Side-chain chemistry at a nanobody interface with a MalT-like TPR protein

A surface that mixes charged and greasy groups poses a problem of compensation: a binder gains by covering nonpolar atoms, but must replace the water it strips from polar ones. The site considered here, on a MalT-like TPR region domain-containing protein from Ktedonospora formicarum, is of this kind. Its helices carry glutamates, lysines and asparagines among hydrophobic residues, and beside them lie glycine-rich loops. All structures and binding effects described here are computed, and none has been tested by experiment.

Target sequence: MARRIGHSQRISALLANLGASEMELGRYVQAETYFQEGLTVARCIGHREWQSILLLNLGETSIAQNHISQAETYLHNALSLSREIGRPQIIAKVLYDYGNVQLKKGEIHEAHITFDEMLMNIPGGDKELRLLVYYGQARVAALRGDVHKAVALGEQCAKGLENMGHGSAQEVRIWLERLLLNAQ

Starting nanobody: QVQLVESGGGSAQPGGSLRLSCAVSGSISNISAMGWFRQAPGKQRELVARIYVRYMITNYADSVKGRFTISRDNGWNTVYLQSNSLKPEDSAVYYCNVVVRKRGSIEEYDYWGQGTQVTVSS

Modelled complex:
Amino acid sequence: MARRIGHSQRISALLANLGASEMELGRYVQAETYFQEGLTVARCIGHREWQSILLLNLGETSIAQNHISQAETYLHNALSLSREIGRPQIIAKVLYDYGNVQLKKGEIHEAHITFDEMLMNIPGGDKELRLLVYYGQARVAALRGDVHKAVALGEQCAKGLENMGHGSAQEVRIWLERLLLNAQ
Amino acid sequence: QVQLVESGGGSAQPGGSLRLSCAVSGSISNISAMGWFRQAPGKQRELVARIYVRYMITNYADSVKGRFTISRDNGWNTVYLQSNSLKPEDSAVYYCNVVVRKRGSIEEYDYWGQGTQVTVSS
């Protein structure tokens, strides 16, 4: 029993690592396959934290493929499971992606609520998640016409992400540049 | 420049614990992974633990699963290795590693610490 569970956990971890590598290479279809296989193994052994992480990864893979309905399904399931097991950092990461999907769908009010809940779940001192929620709030503010708030939050986020070497910093800088040009 | 500074090494008894820390300083963009490797005398450097930053996925060498835990400071500047139930075969120099991937490229760049010695008495 214990040895079989240990082998299955290793298999799930290897599949998750392969999926992560394919995501970094932009091979989203292959990443999805690896994450789905890992999720199947995690379900078989009842490892709920691994299930929530793999569902989150599948949600992100779906967003990268612009498969919005699929992303919502994975993120909903990830959110439900992470709430059941009480893992605030996972909840916050899922809510970030969920809010991004809502913004893509034009659901501005819903995204505002989602990012507010994200903020409430960020563990104390988690600078990455706090900067990401600022970016979510900046985009909501921009869509509501509050350009000054959007720029203030966006600049704070971009600078913080740059100081951390975070891969999303360039995305936020590009978004800010377009916002400022359009606010002409 | 980028510097990785390990700490927390030292001597332990079998069954003991050590907590290794790696502080990252300098300007690094697009960090994709952080981790720990080790090298015993006469052996090649081997992966001990890695965390993929964006995807919250961890990978452990089989020899340390269930005994070692990798984690990160909420501030992103420090990665830890909690090393429990230590064995003499865990004796090695432990190196911190940060992997950076250029956006839109398959190229990876590794940054390495200078290492910290872990010695578990027999």
């Amino acid at each position: 029993m214990a040895r079989r569970i240990g082998h299955s956990q290793r298999i799930s971890a290897l599949l998750a690592n392969l999926g992560a590598s394919e995501m970094e290479l932009g091979r989203y279809v292959q990443a999805e396959t690896y994450f789905q296989e890992g999720l199947t193994v995690a379900r078989c052994i009842g490892h709920r934290e691994w299930q929530s992480i793999l569902l989150l990864n599948l949600g992100e893979t779906s967003i990268a493929q612009n498969h919005i309905s699929q992303a919502e399904t994975y993120l909903h399931n990830a959110l439900s499971l992470s709430r059941e097991i009480g893992r605030p950092q996972i909840i916050a990461k899922v809510l970030y992606d969920y809010g991004n999907v809502q913004l893509k769908k034009g659901e501005i009010h819903e995204a505002h609520i989602t990012f507010d809940e994200m903020l409430m779940n960020i563990p104390g001192g988690d600078k990455e998640l706090r900067l990401l929620v600022y970016y979510g709030q900046a985009r909501v503010a921009a869509l509501r016409g509050d350009v000054h708030k959007a720029v203030a939050l966006g600049e704070q986020c971009a600078k913080g992400l740059e100081n951390m070497g975070h891969g999303s910093a360039q995305e936020v800088r590009i978004w800010l540049e377009r916002l400022l040009l359009n606010a002409q | 420049q980028v510097q990785l500074v390990e700490s927390g090494g030292g001597s332990a008894q079998p069954g003991g614990s050590l907590r290794l820390s790696c502080a990252v300083s300098g300007s690094i963009s697009n960090i994709s992974a952080m981790g720990w490797f080790r090298q015993a005398p006469g052996k090649q450097r081997e992966l001990v633990a890695r965390i993929y930053v964006r995807y919250m996925i961890t990978n452990y060498a089989d020899s340390v699963k269930g005994r070692f835990t990798i984690s990160r400071d909420n501030g992103w500047n420090t990665v830890y290795l909690q090393s429990n139930s230590l064995k003499p075969e865990d004796s090695a120099v432990y190196y911190c590693n940060v992997v950076v991937r250029k956006r839109g490229s398959i190229e990876e760049y590794d940054y390495w610490g200078q290492g910290t010695q872990v010695t578990v008495s027999s």

Numbering runs sequentially along each chain and follows no antibody scheme. Every mutation is made in the binder, and each design is compared with the parent sequence, the best obtained up to that point.

The first design carries I28T, at a CDR1 isoleucine that only grazes the target's Met164 and Gly165. Predicted affinity for the target worsens. The variant cannot be placed on the target with confidence, and such light contacts do little to explain why.

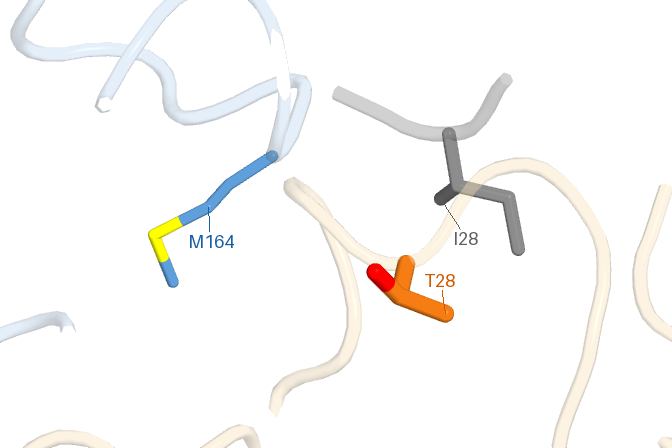
I28T beside the target's Met164, with the old side chain gray, the new one orange and target residues blue, as in all the close-ups. Here and below, any dashes link polar atoms that lie close in one sampled model; some don't hold up in repeat predictions, and the text doesn't count them.

The next combines Y55G with I106H. In CDR2, Tyr55 lies against the target's Ala20, Met23, Glu24 and Asn57, while Ile106 in CDR3 rests on the target's Leu25. The pair is predicted to make a looser binder than the parent sequence. No reliable binding mode emerges. Glycine removes a broad aromatic surface and histidine makes a hydrophobic contact more polar, so either could be responsible.

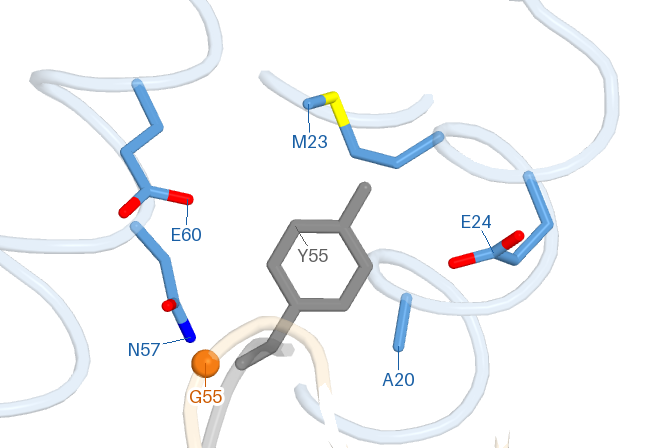
Y55G, laid onto the parent's pose, with the target's Ala20, Met23, Glu24, Asn57 and Glu60.

I57N alters a CDR2 isoleucine that sits against the target's Ala16, Phe35 and Trp50. Introduced into the parent sequence, it produces a predicted loss in binding. The modeled complex becomes uncertain, plausibly because an amide gives up its water and gets little in return from this nonpolar patch.

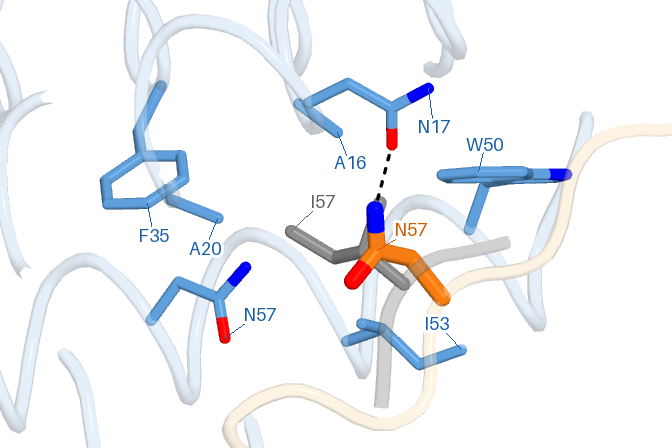
I57N with nearby target residues, including Ala16, Phe35 and Trp50.

Y55D and T58M together replace the tyrosine over the target's Ala20 and Met23 and a CDR2 threonine that brushes the target's Ala13 and Trp50. This variant is predicted to bind less avidly than the parent sequence. It has no dependable pose, and this design alone cannot separate the two mutations.

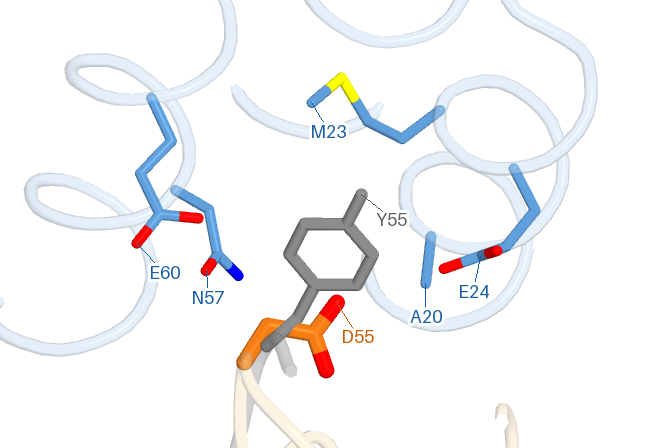
Y55D, laid onto the parent's pose, among the target's Ala20, Met23, Glu24, Asn57 and Glu60.

I28T is then paired with R103K. Both original residues are peripheral, Ile28 near the target's Met164 and Gly165, and Arg103 of CDR3 near the target's Gly167 and Gln170. The combination can be regarded as a predicted downgrade to binding. Its placement is again uncertain, and since I28T does the same alone, little is learned about the lysine.

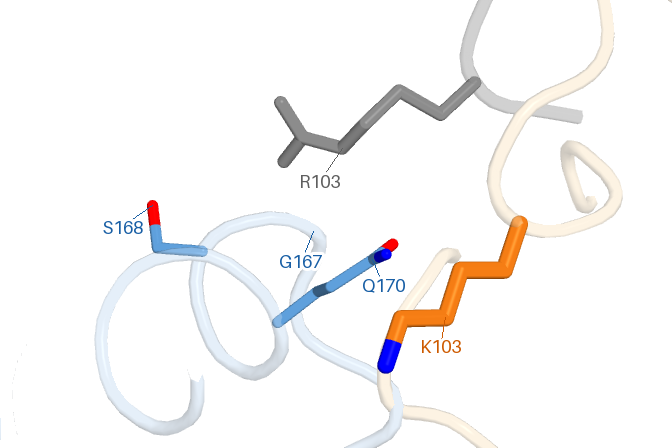
R103K, laid onto the parent's pose, near the target's Gly167, Ser168 and Gln170.

Y55D by itself exchanges the ring that covers the target's Ala20, Met23, Glu24 and Asn57 for a short carboxylate. Modeled affinity declines. No convincing complex forms, so the aspartate is disruptive even without T58M. Lost packing is the probable cause, perhaps compounded by repulsion from the target's Glu24 and Glu60.

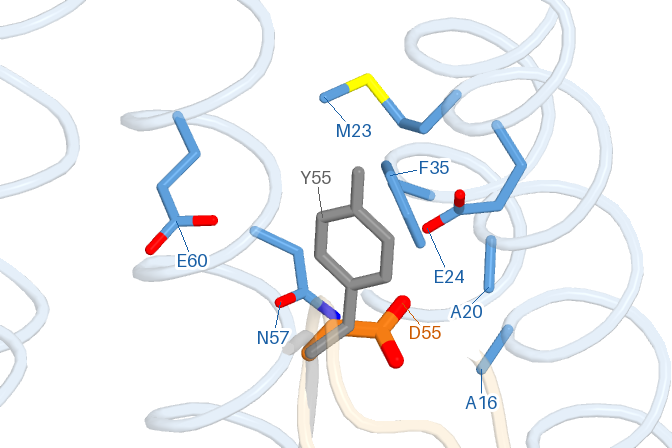
Y55D, laid onto the parent's pose, with target residues including Ala20, Met23, Glu24 and Glu60.

R54Y replaces a CDR2 arginine that forms a salt bridge with the target's Glu60. The mutation is expected to leave the binder looser than the parent sequence. The variant's position on the target is unresolved. A neutral, rigid tyrosine cannot reproduce the charge pairing, which may account for the loss.

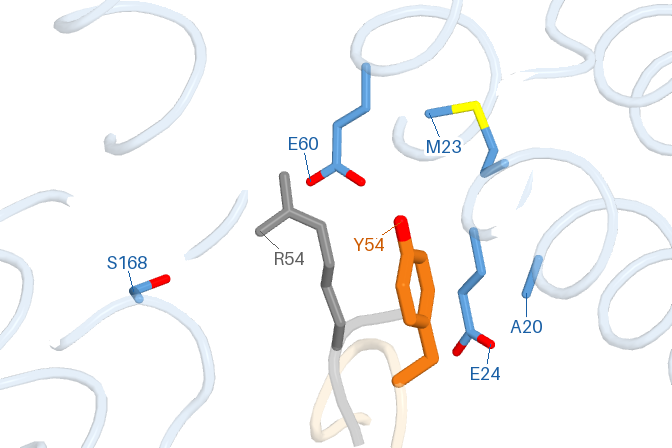
R54Y with the target's Ala20, Met23, Glu24, Glu60 and Ser168.

V53P changes the adjacent valine, which makes only glancing contact with the target's Lys93. In the parent sequence it produces a predicted gain in binding, and it is carried forward. Proline touches that lysine just as lightly, but the backbone of the binder's Arg54 now hydrogen-bonds to it. Because proline restricts backbone rotation, it may help hold CDR2 in a shape suited to the site.

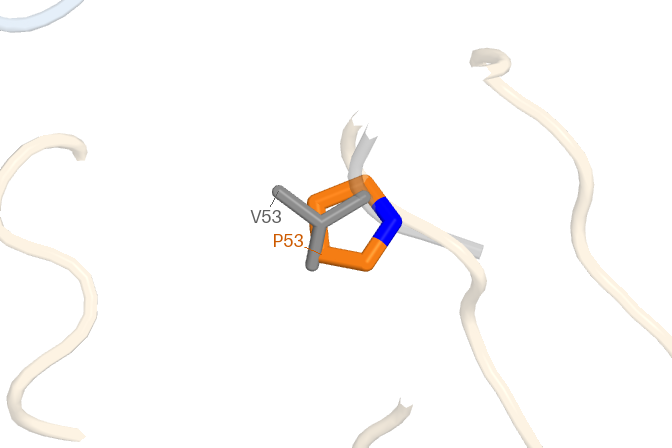
V53P, with no target residue close enough to be drawn.

Y55K is made in this new parent, where Tyr55 keeps its packing, hydrogen-bonds to the target's Glu24 and makes a backbone hydrogen bond with the target's Asn57. The variant is predicted to bind far less avidly than the parent sequence. No trustworthy pose is found, although a positive charge might seem suited to the nearby glutamates. Glycine, aspartate and lysine all lack the broad ring, which suggests that filling this space matters more than charge.

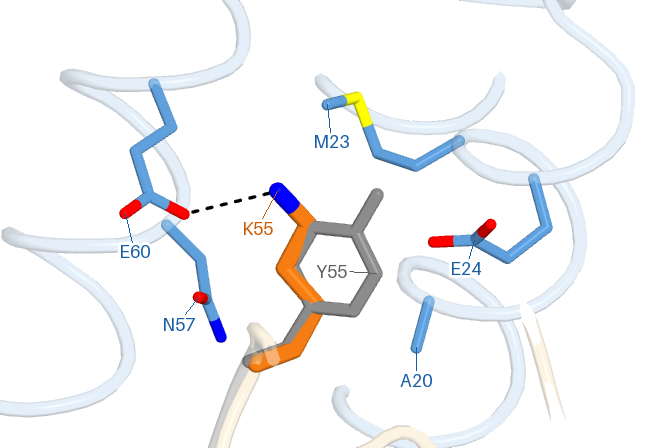
Y55K with the target's Ala20, Met23, Glu24, Asn57 and Glu60.

M56F concerns a CDR2 methionine lying against the target's Gln89, Ile90 and Lys93. It amounts to a predicted upgrade to binding and joins the parent sequence. Phenylalanine keeps all three contacts and also reaches the target's Ile53. A wider, stiffer side chain probably covers these aliphatic surfaces more fully. The backbone bond from the binder's Arg54 to the target's Lys93 disappears, so it is apparently dispensable.

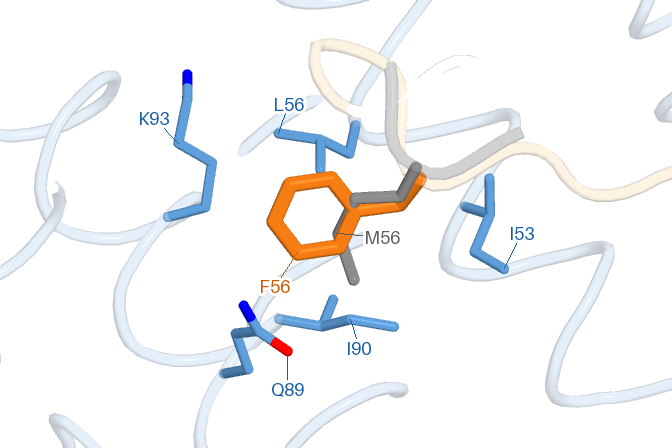
M56F with the target's Ile53, Leu56, Gln89, Ile90 and Lys93.

Y52W enlarges a CDR2 aromatic residue that rests on the target's Asn17 and Ala20. Predicted affinity improves, and the mutation is kept. Tryptophan hydrogen-bonds to Asn17 and extends across Ala20, Ser21 and Glu24 of the target. Indole offers both a large face and an NH donor, which appears to suit this partly polar helix. Elsewhere, the binder's Ser29, Ser32 and Ile57 gain contacts with the target's Gly165, Glu24 and Phe35, respectively.

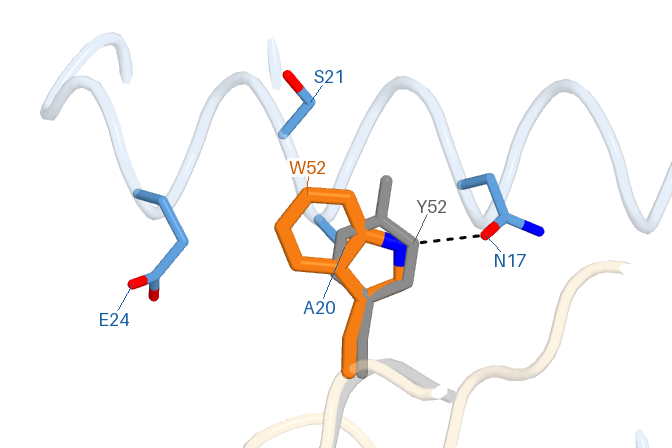
Y52W with the target's Asn17, Ala20, Ser21 and Glu24.

N59Q and V99N are introduced together. Asn59 in CDR2 leans on the target's Asn17, whereas Val99 in CDR3 has no persistent target contact. The pair is predicted to make a tighter binder than the parent sequence, and both are retained. Gln59 still meets the same asparagine and Asn99 still forms no lasting contact, so neither can be singled out.

The differences arise elsewhere. The binder's Ile31 gains packing and a backbone hydrogen bond with the target's Gly165, and framework Asn74 bonds to the backbone of the target's Gly125. Meanwhile the binder's Ser29, Arg54 and Trp76 lose, respectively, packing on the target's Gly165, a salt bridge with its Glu24 and a hydrogen bond to its Glu128. A small shift in seating could underlie this exchange.

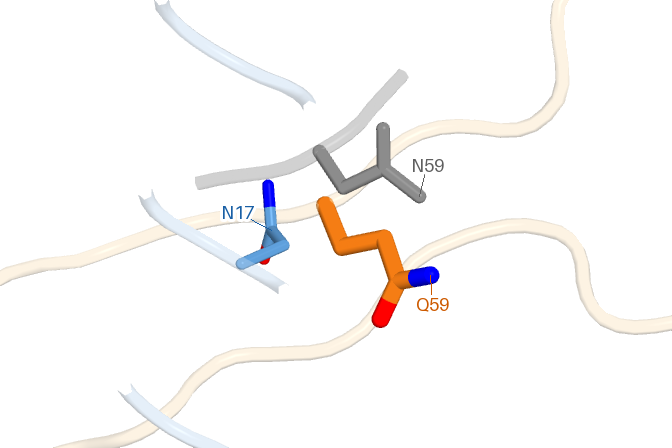
N59Q beside the target's Asn17.

W52Y is combined with I106A. Trp52 bonds to the target's Asn17 and covers its Ala20, Ser21 and Glu24, while Ile106 by now makes no steady contact. Introduced into the parent sequence, the mutations produce a predicted loss in binding. Tyr52 retains only the Ala20 contact, and Ala106 does not engage the target. The binder's Arg54 regains its salt bridge with the target's Glu24, but its Lys102 loses a hydrogen bond to the target's Gln170. The earlier single mutation points to position 52 as the likely cause, though the alanine may contribute.

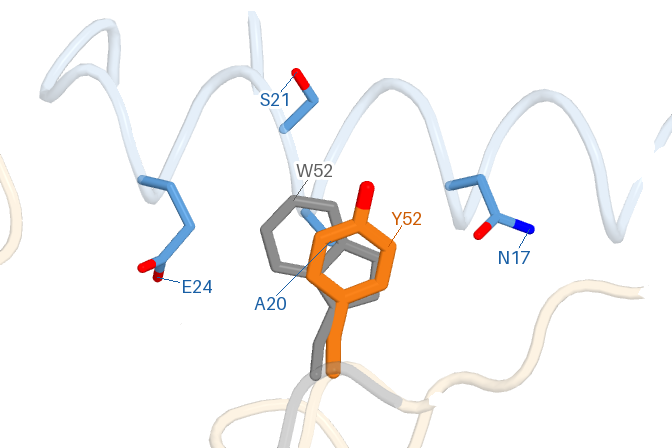
W52Y with the target's Asn17, Ala20, Ser21 and Glu24.

N30S shortens a CDR1 residue whose backbone hydrogen-bonds to that of the target's Gly165. The variant is expected to bind less avidly than the parent sequence. Serine only skims the target's Gly165 and Gly167, and the binder's Ile31 stops packing against Gly165. New salt bridges from the binder's Arg54 and Arg72 to the target's Glu24 and Glu128, and a contact from the binder's Ile57 to the target's Trp50, do not compensate. Asparagine may support the loop conformation that lets the two backbones pair.

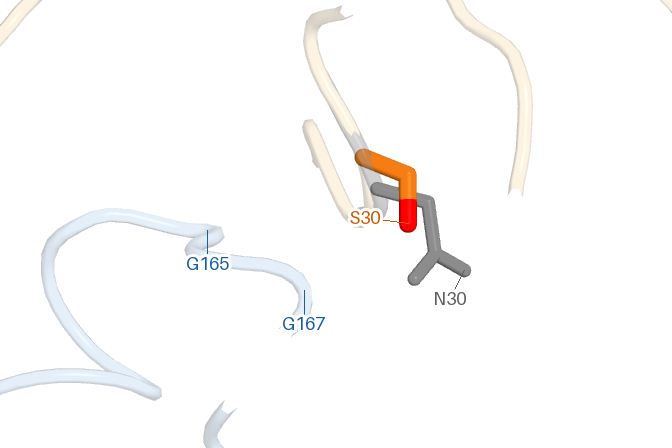
N30S near the target's Gly165 and Gly167.

I57M and R101N replace an isoleucine against the target's Ala16, Asn17 and Phe35 and a CDR3 arginine against its Glu24 and Leu25. Together they represent a large predicted downgrade to binding. The binder can no longer be positioned reliably. Methionine lacks the compact branching of isoleucine, and asparagine lacks the reach and charge of arginine, but their effects cannot be separated.

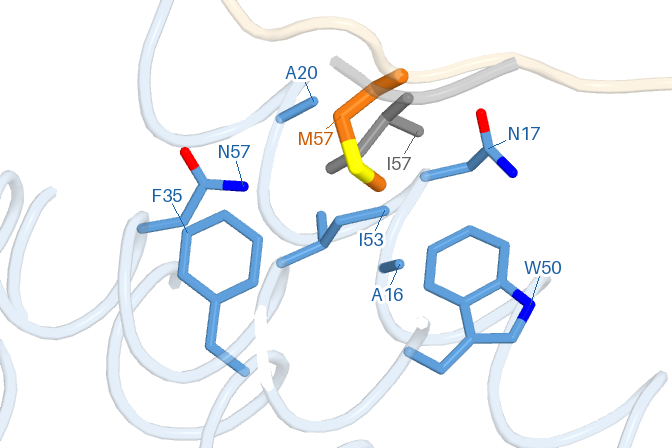
I57M, laid onto the parent's pose, with target residues including Ala16, Asn17, Phe35 and Trp50.

The best design overall therefore carries Y52W, V53P, M56F, N59Q and V99N. It is predicted to bind far better than the starting nanobody, and its interface is modeled with confidence.

Final sequence: QVQLVESGGGSAQPGGSLRLSCAVSGSISNISAMGWFRQAPGKQRELVARIWPRYFITQYADSVKGRFTISRDNGWNTVYLQSNSLKPEDSAVYYCNVNVRKRGSIEEYDYWGQGTQVTVSS

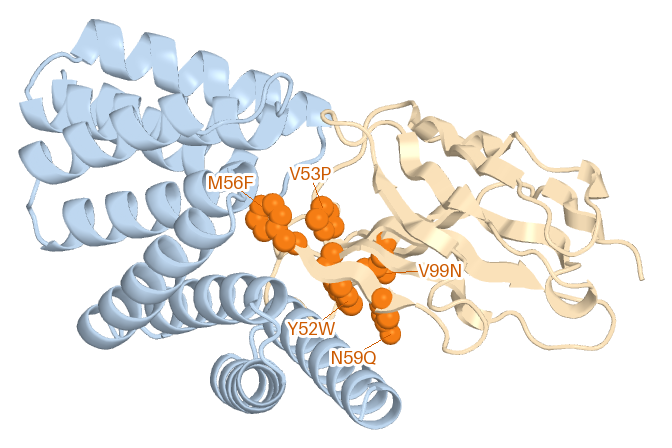
The final complex, with the target pale blue, the binder pale orange and side chains that differ from the start shown as orange spheres.

For this target, the predictions favor an interface centered on CDR2. They prefer tryptophan at binder position 52, bonding to the target's Asn17, and tyrosine at 55, over the target's Ala20, Met23 and Glu24. They also prefer phenylalanine at 56, against the target's Gln89 and Lys93, isoleucine at 57, beside the target's Ala16 and Phe35, and a loop-stiffening proline at 53. In CDR1 they favor Asn30, which together with Ile31 pairs with the backbone of the target's Gly165. Gln59 and Asn99 are supported only as a pair. Framework Asn74 and Trp76 and CDR3 residues 101 to 104 also take part in the modeled interface, although their individual contributions are untested.

The predictions disfavor small or charged side chains at binder position 55, a polar amide at 57 and serine at 30. They also disfavor threonine at 28 and tyrosine at 54, even though neither original residue is a prominent contact in the final complex. Overall, the models reward close hydrophobic and aromatic fit supported by hydrogen bonds more consistently than they reward additional salt bridges.